The starting design is a 77-residue minibinder that lays its first helix against a helix of the target, a bacterial DUF600 family protein, and pairs its third strand with a target strand.

Target sequence: MIDIPYQSIFNTLQEVLPDDWHKVVFYAQYGENSYSMKYFVDSGDGVYTECFKLKGISKKDIIKAFAVIDSQIMPVRKELSKKDTWYVMTLIVDDEGNFKADYEYEDISEDSIGYYQRWKEKYLNQ

Starting binder: MEFLEQKVELTPQGFVKYAFTYRIRKEETLKQIEDAVDKIERIAKENGLELDSHLFISIPDGNKPIVTIEFFLKPAQ

Predicted starting complex, target first:
């Protein structure tokens, strides 16, 4: 069974969420030899705060959490066939237990700026 | 863990990009992250800059234990 360990990822992410989080949108982008991660937190007012601007949450702890999450994702992703290899994972979790994972299967490396703008509009109403 | 190299460049978008390269053993990943963040936060403070949320972490090619982490600095608010 080759599944992304969503519960482990969320457990790690929860360590770097403010206590009053309502909804989190987590972004994981993978290249051939690199990754880039970020997340956005809505505390109930429909306004997302970018992870590095969260009060009371250190950037060091955030980036350490990303390295742990990579260790959970990379072994699974590396075993995927070329057809099944995704380049962006979007993980959405709320405080009612609702959970969704979306995947981008197109290599977005040549359109990273454009893709990220469309991603923000789709997931963050921006 | 061994710090190997620092590279600095100005991006077209006006960020100052810092790339830190290390040789590490696998168990040193978190220690490497802590060292890199300590470096960039000190640099940002000393220069009136702040860390942007964009960052990239490279995975070693093949069996070589070389890791690069890239940070982007912008003017502090």
């Amino acid at each position: 069974m080759i599944d992304i360990p969503y519960q482990s990822i969320f457990n790690t992410l929860q360590e770097v969420l403010p206590d009053d989080w309502h909804k989190v949108v987590f972004y994981a982008q993978y290249g051939e030899n690199s990754y880039s991660m970020k997340y956005f937190v809505d505390s109930g007012d429909g306004v997302y705060t970018e992870c590095f601007k969260l009060k009371g949450i250190s950037k060091k702890d955030i980036i350490k959490a990303f390295a742990v999450i990579d260790s959970q994702i990379m072994p699974v992703r590396k075993e995927l066939s070329k057809k099944d290899t995704w380049y962006v994972m979007t993980l959405i979790v709320d405080d009612e237990g609702n959970f969704k994972a979306d995947y981008e299967y197109e290599d977005i490396s040549e359109d990273s700026i454009g893709y990220y703008q469309r991603w923000k509009e789709k997931y963050l109403n921006q | 863990m061994e710090f190997l190299e620092q590279k600095v460049e100005l991006t077209p978008q006006g960020f100052v990009k810092y790339a830190f390269t290390y040789r590490i053993r696998k168990e040193e990943t978190l220690k490497q992250i802590e060292d890199a963040v300590d470096k960039i936060e000190r640099i940002a403070k000393e220069n009136g800059l702040e860390l942007d949320s964009h960052l990239f972490i490279s995975i070693p090619d093949g069996n070589k234990p070389i890791v690069t982490i890239e940070f982007f600095l912008k003017p502090a608010q």

On the binder's helix, L30, I33 and V37 cover target K60, I63 and K64, while E34 and D38 form salt bridges with the two lysines. On its strand, L51 and L55 meet target F52, and backbone hydrogen bonds reach target N33, Y35 and S36. All structures here are predicted, and every statement about binding is computed from them, not measured.

Each mutant is built from and compared with the reference, the best design so far. Residues belong to the binder unless marked as the target's.

What does L51→Y + F56→V + F71→M do on the third and fourth strands?

Result: Predicted binding is much weaker. L51 lay against target F52 and K59, and F56 against target S36. The mutant cannot be placed reliably, so the responsible change is unknown.

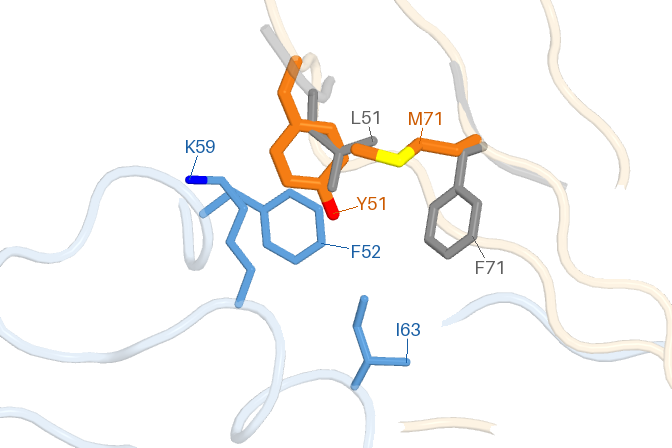
L51→Y and F71→M overlaid on the reference pose near target F52, K59 and I63, with old side chains gray, new ones orange and target residues blue. Here and below, any dashes link polar atoms that lie close in one sampled model; a bond that most other predictions lack is treated as absent in the text.

How does I33→Q + V37→W fare in the first helix?

Result: Predicted affinity decreases sharply. Polar Q33 gives up the contacts with target I63 and K64. W37 reaches target F52, K59 and I63, but L51 and L55 lose contacts there, suggesting that the large ring displaces its neighbours.

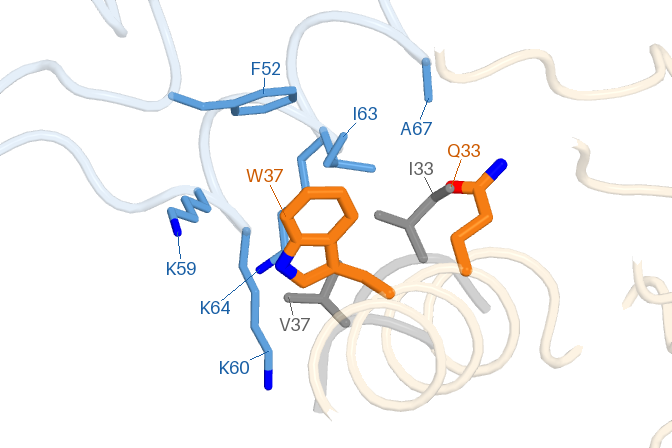
V37→W and I33→Q beside target F52, K59, K60, I63 and K64.

What follows from the strand changes L55→F + I69→Y?

Result: The pair is expected to hurt considerably. F55 keeps leucine's partners, including target F52, I63 and F66, while Y69 finds none. D52 comes near target E50, a possible repulsion, but E41 gains a salt bridge to target K59, so the contacts offer no clear explanation.

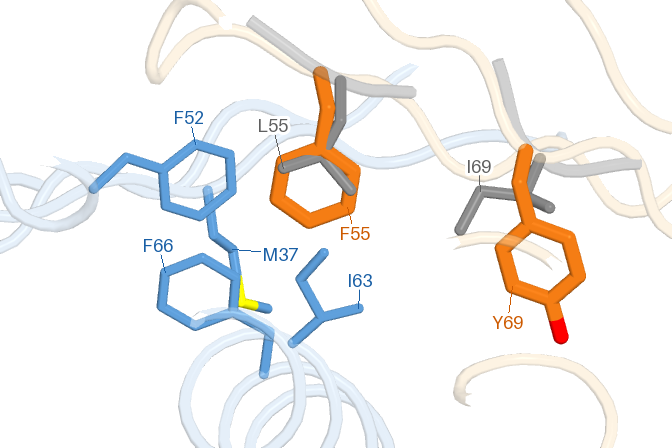
L55→F and I69→Y with target M37, F52, I63 and F66.

And what about L55→F + F71→V?

Result: Predicted binding is again greatly reduced. F55 retains the same partners, V71 loses a marginal contact with target I63, and L30 leaves target K64. Shrinking F71 may disturb the binder's own packing, though neither change is tested alone.

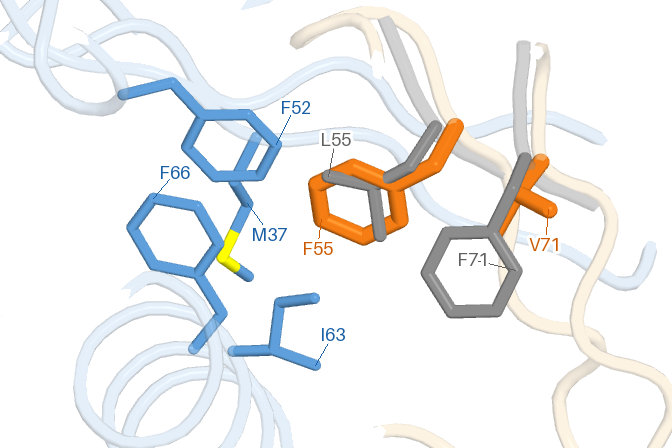
L55→F and F71→V with target M37, F52, I63 and F66.

What happens when D38→L + E41→V makes two helix acids hydrophobic?

Result: Predicted affinity falls steeply. Leucine cannot reproduce the salt bridge from D38 to target K60, while E41 only grazed target K59. No dependable arrangement of the complex emerges to show new contacts.

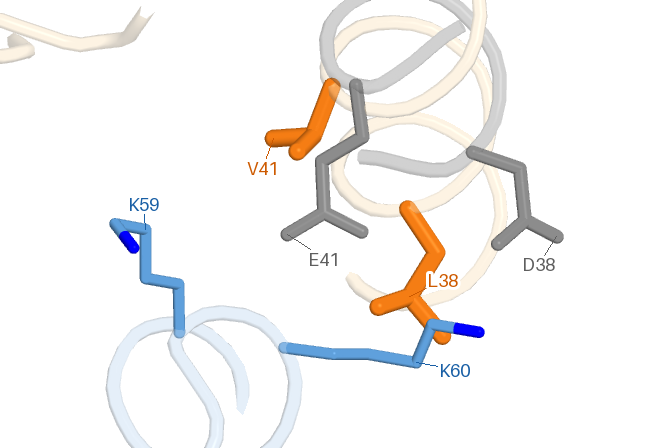
D38→L and E41→V overlaid on the reference pose by target K59 and K60.

Does E34→D + F56→L, in helix and strand respectively, alter predicted binding?

Result: It is essentially unchanged, and the reference stays. The shorter D34 still pairs with target K64 but stops packing against the lysines. L56 rests on target S34, where F56 met target S36. Both positions appear to allow some variation.

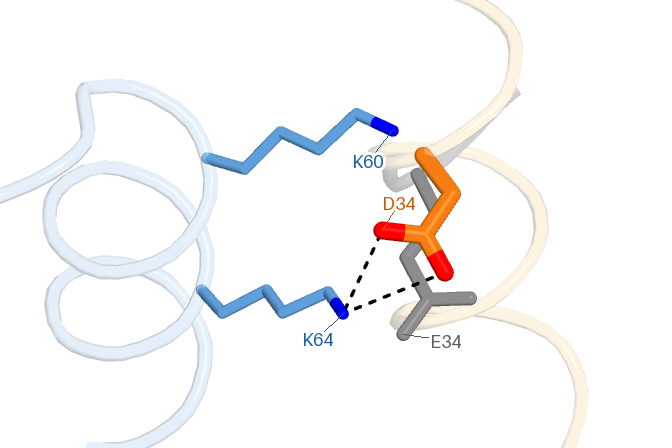
E34→D beside target K60 and K64.

How does Q13→H + D38→V + S53→L, spanning loop, helix and strand, compare?

Result: Predicted binding is far weaker. H13 settles against target I113, but V38 loses the salt bridge to target K60 and L53 the hydrogen bond to target E50. The binder shifts and its strand forms different backbone bonds, perhaps because those polar links helped position it.

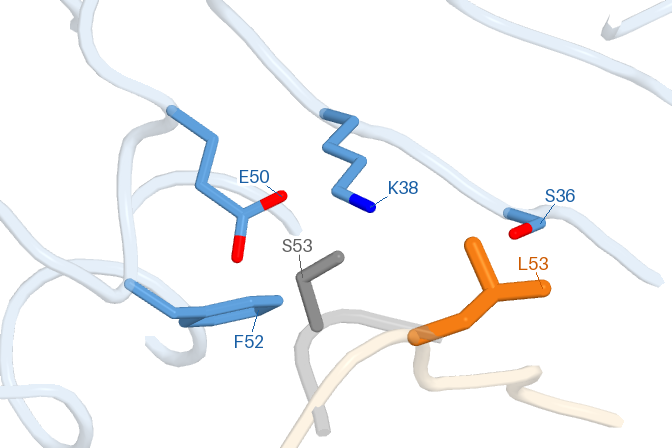
S53→L among target S36, K38, E50 and F52.

What comes of replacing three helix acids through E34→I + D38→H + E41→Q?

Result: Predicted affinity is about the same, and the changes are not kept. The salt bridges to target K60 and K64 disappear, although I34 still leans on the former. As the binder shifts, V37 gains target I63 and D52 makes a backbone hydrogen bond to target K38, which may compensate.

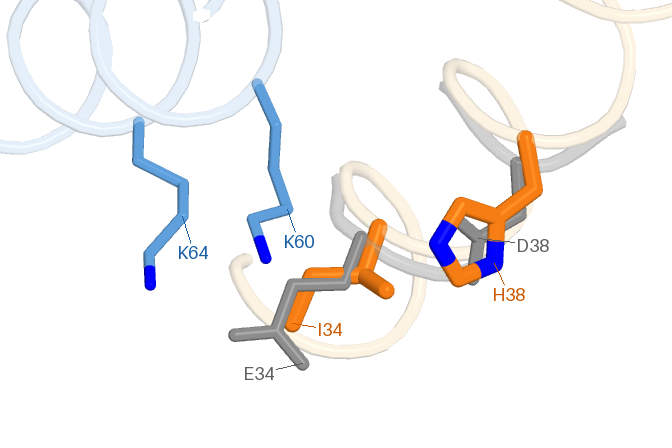
E34→I and D38→H beside target K60 and K64.

What is the effect of L51→M + I57→L along the third strand?

Result: Predicted binding is improved, and this mutant becomes the reference. M51 keeps target F52 and K59, whereas L57 loses the backbone bond and packing with target Y35, and L55 leaves target F52. Flexible methionine may fit its site better, but the contacts do not explain the gain.

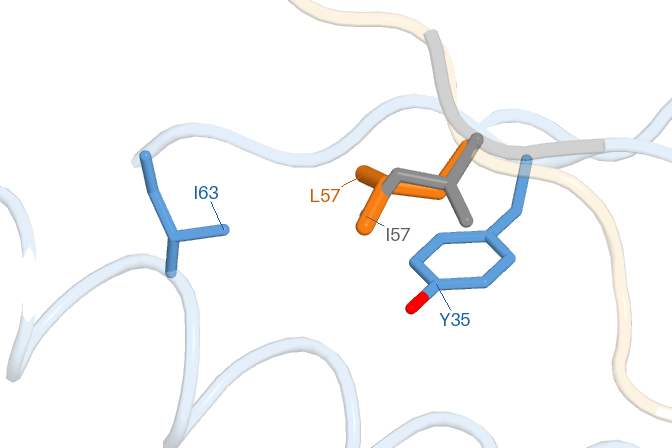
I57→L with target Y35 and I63.

Where does E41→K + L55→F, in helix and strand, lead?

Result: Predicted affinity decreases markedly. F55 gains target F66 and a backbone bond to target S36, but binder E50 loses its salt bridge with target K53. K41 has no stable partner, and its positive charge may suit this lysine-rich surface poorly.

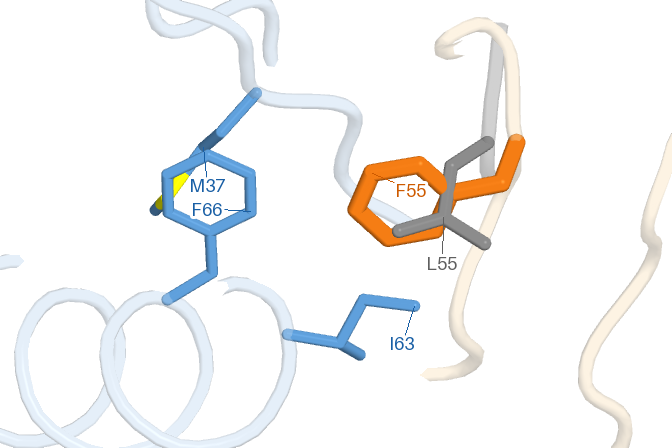
L55→F near target M37, I63 and F66.

How does M51→K + K64→H, in the binder's third strand and a loop, turn out?

Result: These changes are expected to hurt badly. M51 nestled against target F52 and K59, which K51 merely brushes. Binder position 64 has no lasting contact either way, so the likelier cause is a positive charge placed at a hydrophobic site beside a target lysine.

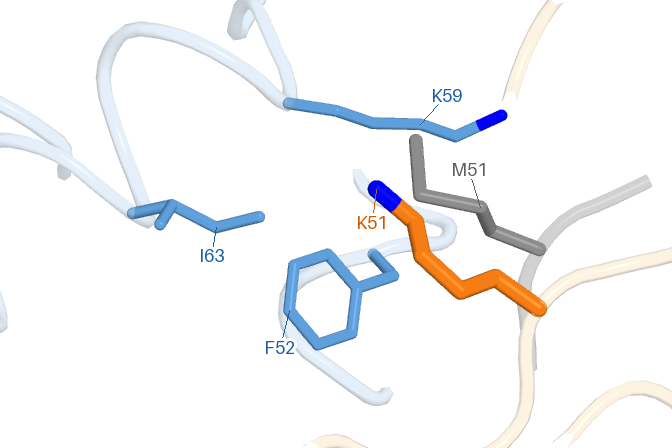
M51→K beside target F52, K59 and I63.

What do the strand changes S53→A + F56→L + F71→K bring?

Result: Predicted binding is greatly reduced, and the complex has no trustworthy model. S53 and F56 touched the target only lightly, whereas F71 sat against target I63. Since F56→L was tolerated earlier, a charge at position 71 is a plausible culprit.

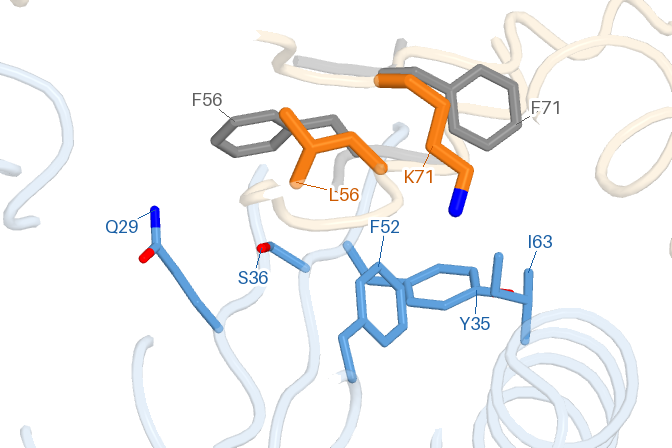
F56→L and F71→K overlaid on the reference pose near target Y35, S36, F52 and I63.

What if V37→A + F56→L + I59→F alters helix and strand together?

Result: Much weaker binding is predicted. L56 gains a backbone bond with target Y35, and F59 meets target N33. However, the small A37 no longer reaches target I63, and M51 loses target K59. Lost packing on the target helix may outweigh the added contacts.

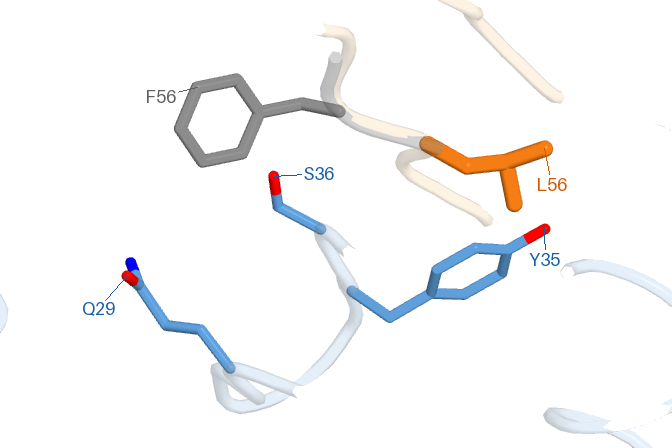
F56→L with target Q29, Y35 and S36.

How does I59→Q + K64→L + F71→M, across two binder strands and a loop, perform?

Result: Predicted affinity drops substantially. Q59 gains a backbone bond with target N33, and L64 stays out of the interface. The binder shifts, M71 and I33 lose target I63, and E34 and V37 lose packing on the lysines. This would fit a role for F71 in supporting the helix.

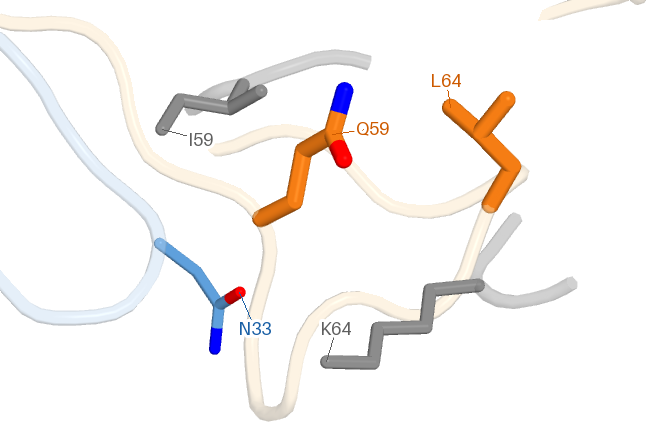
I59→Q and binder K64→L, with target N33 and the old binder overlaid on the new pose.

What does D38→H + E41→R do to the helix?

Result: It is expected to hurt binding severely. The acid that paired with target K60 is gone, and the mutant's placement is uncertain. H38 was tolerated in an earlier mutant with neutral Q41, so arginine near target K59 may add repulsion.

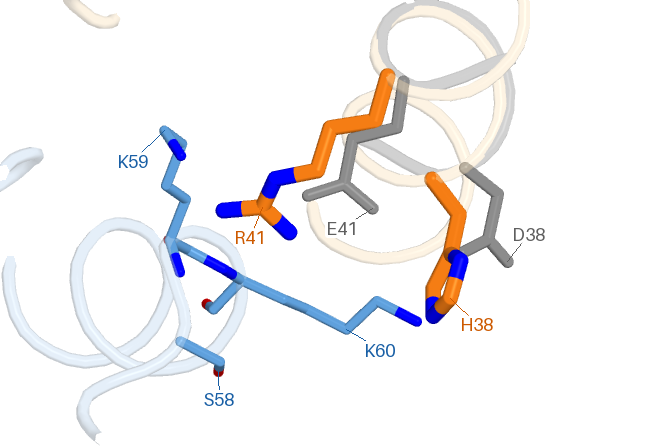
D38→H and E41→R overlaid on the reference pose by target S58, K59 and K60.

How do two helix tyrosines, I33→Y + E34→Y, fare?

Result: Predicted binding is far weaker. I33 fitted against target I63 and K64, and E34 formed a salt bridge with that lysine. Two rings may crowd the helices, though there is no reliable model to confirm it.

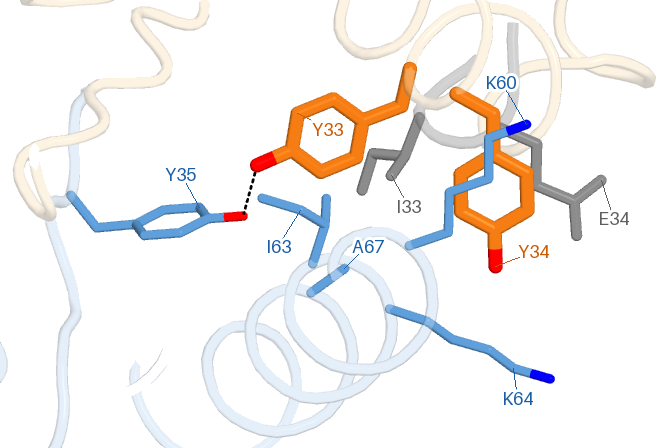
I33→Y and E34→Y with target Y35, K60, I63, K64 and A67.

What is the outcome of I33→V + L55→A + F71→Y in the helix and strands?

Result: Predicted affinity decreases greatly. V33 and Y71 still meet target I63, and A55 remains peripheral. Only the contact between M51 and target K59 is lost, leaving so large a drop mostly unexplained.

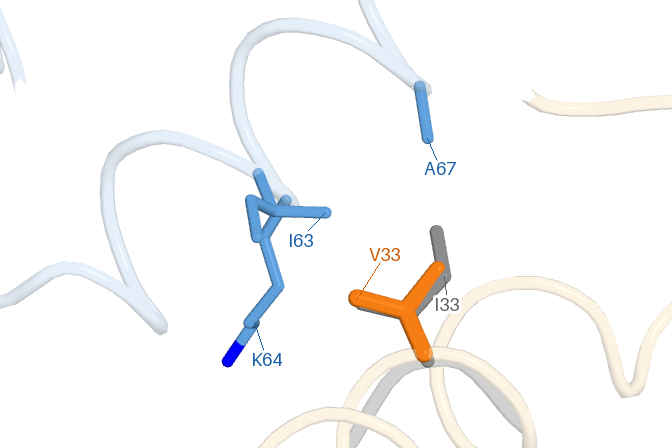
I33→V beside target I63, K64 and A67.

What happens with Q13→E + H54→F + L57→I, in a loop and the third strand?

Result: Predicted binding is stronger, and all three changes are kept. H54 had no consistent partner, but F54 packs among target Y35, S36, M37, F52 and F66, with a backbone hydrogen bond to the serine. E13 keeps target I113, and the restored I57 only skims target N33 and S34. A nonpolar ring in this largely aromatic patch probably explains the gain, though it is not tested alone.

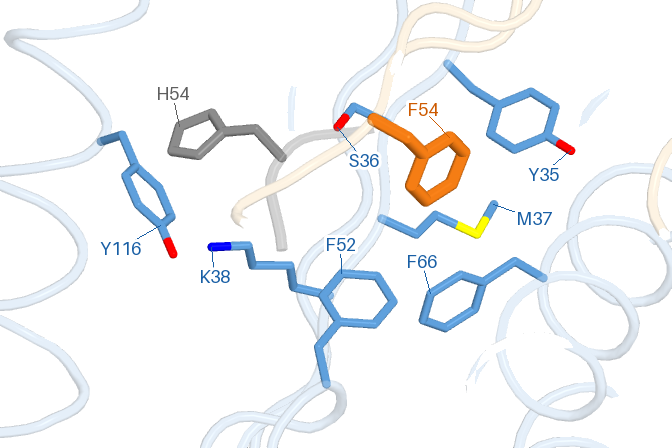
H54→F among target Y35, S36, M37, F52 and F66.

This mutant is the best overall. It differs from the start by Q13→E + L51→M + H54→F, with a confidently modelled interface and much stronger predicted binding.

Final binder: MEFLEQKVELTPEGFVKYAFTYRIRKEETLKQIEDAVDKIERIAKENGLEMDSFLFISIPDGNKPIVTIEFFLKPAQ

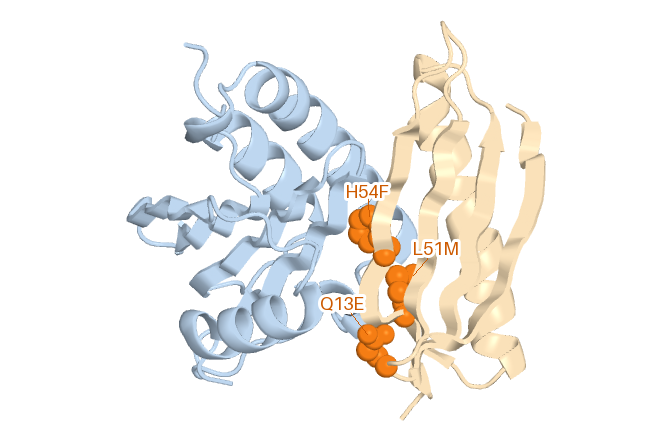
The whole final complex, with the target pale blue, the binder pale orange and side chains that differ from the start as orange spheres.

The predictions favor a binder that covers the hydrophobic surface around target F52, I63 and F66, using phenylalanine at 54, methionine at 51 and medium-sized aliphatic residues at 33 and 37. Its strand should offer backbone hydrogen bonds to target K38, S36, Y35 and N33, here from positions 52, 54, 56 and 58. Acids at binder positions 34, 38 and 50 complement target K64, K60 and K53, although the first two could be replaced in one combination.

The predictions disfavor positive charge at 41 or 51, large rings at 33 or 37, phenylalanine at 55 and replacement of F71. Each of these cautions is inferred from mutants that carry more than one change.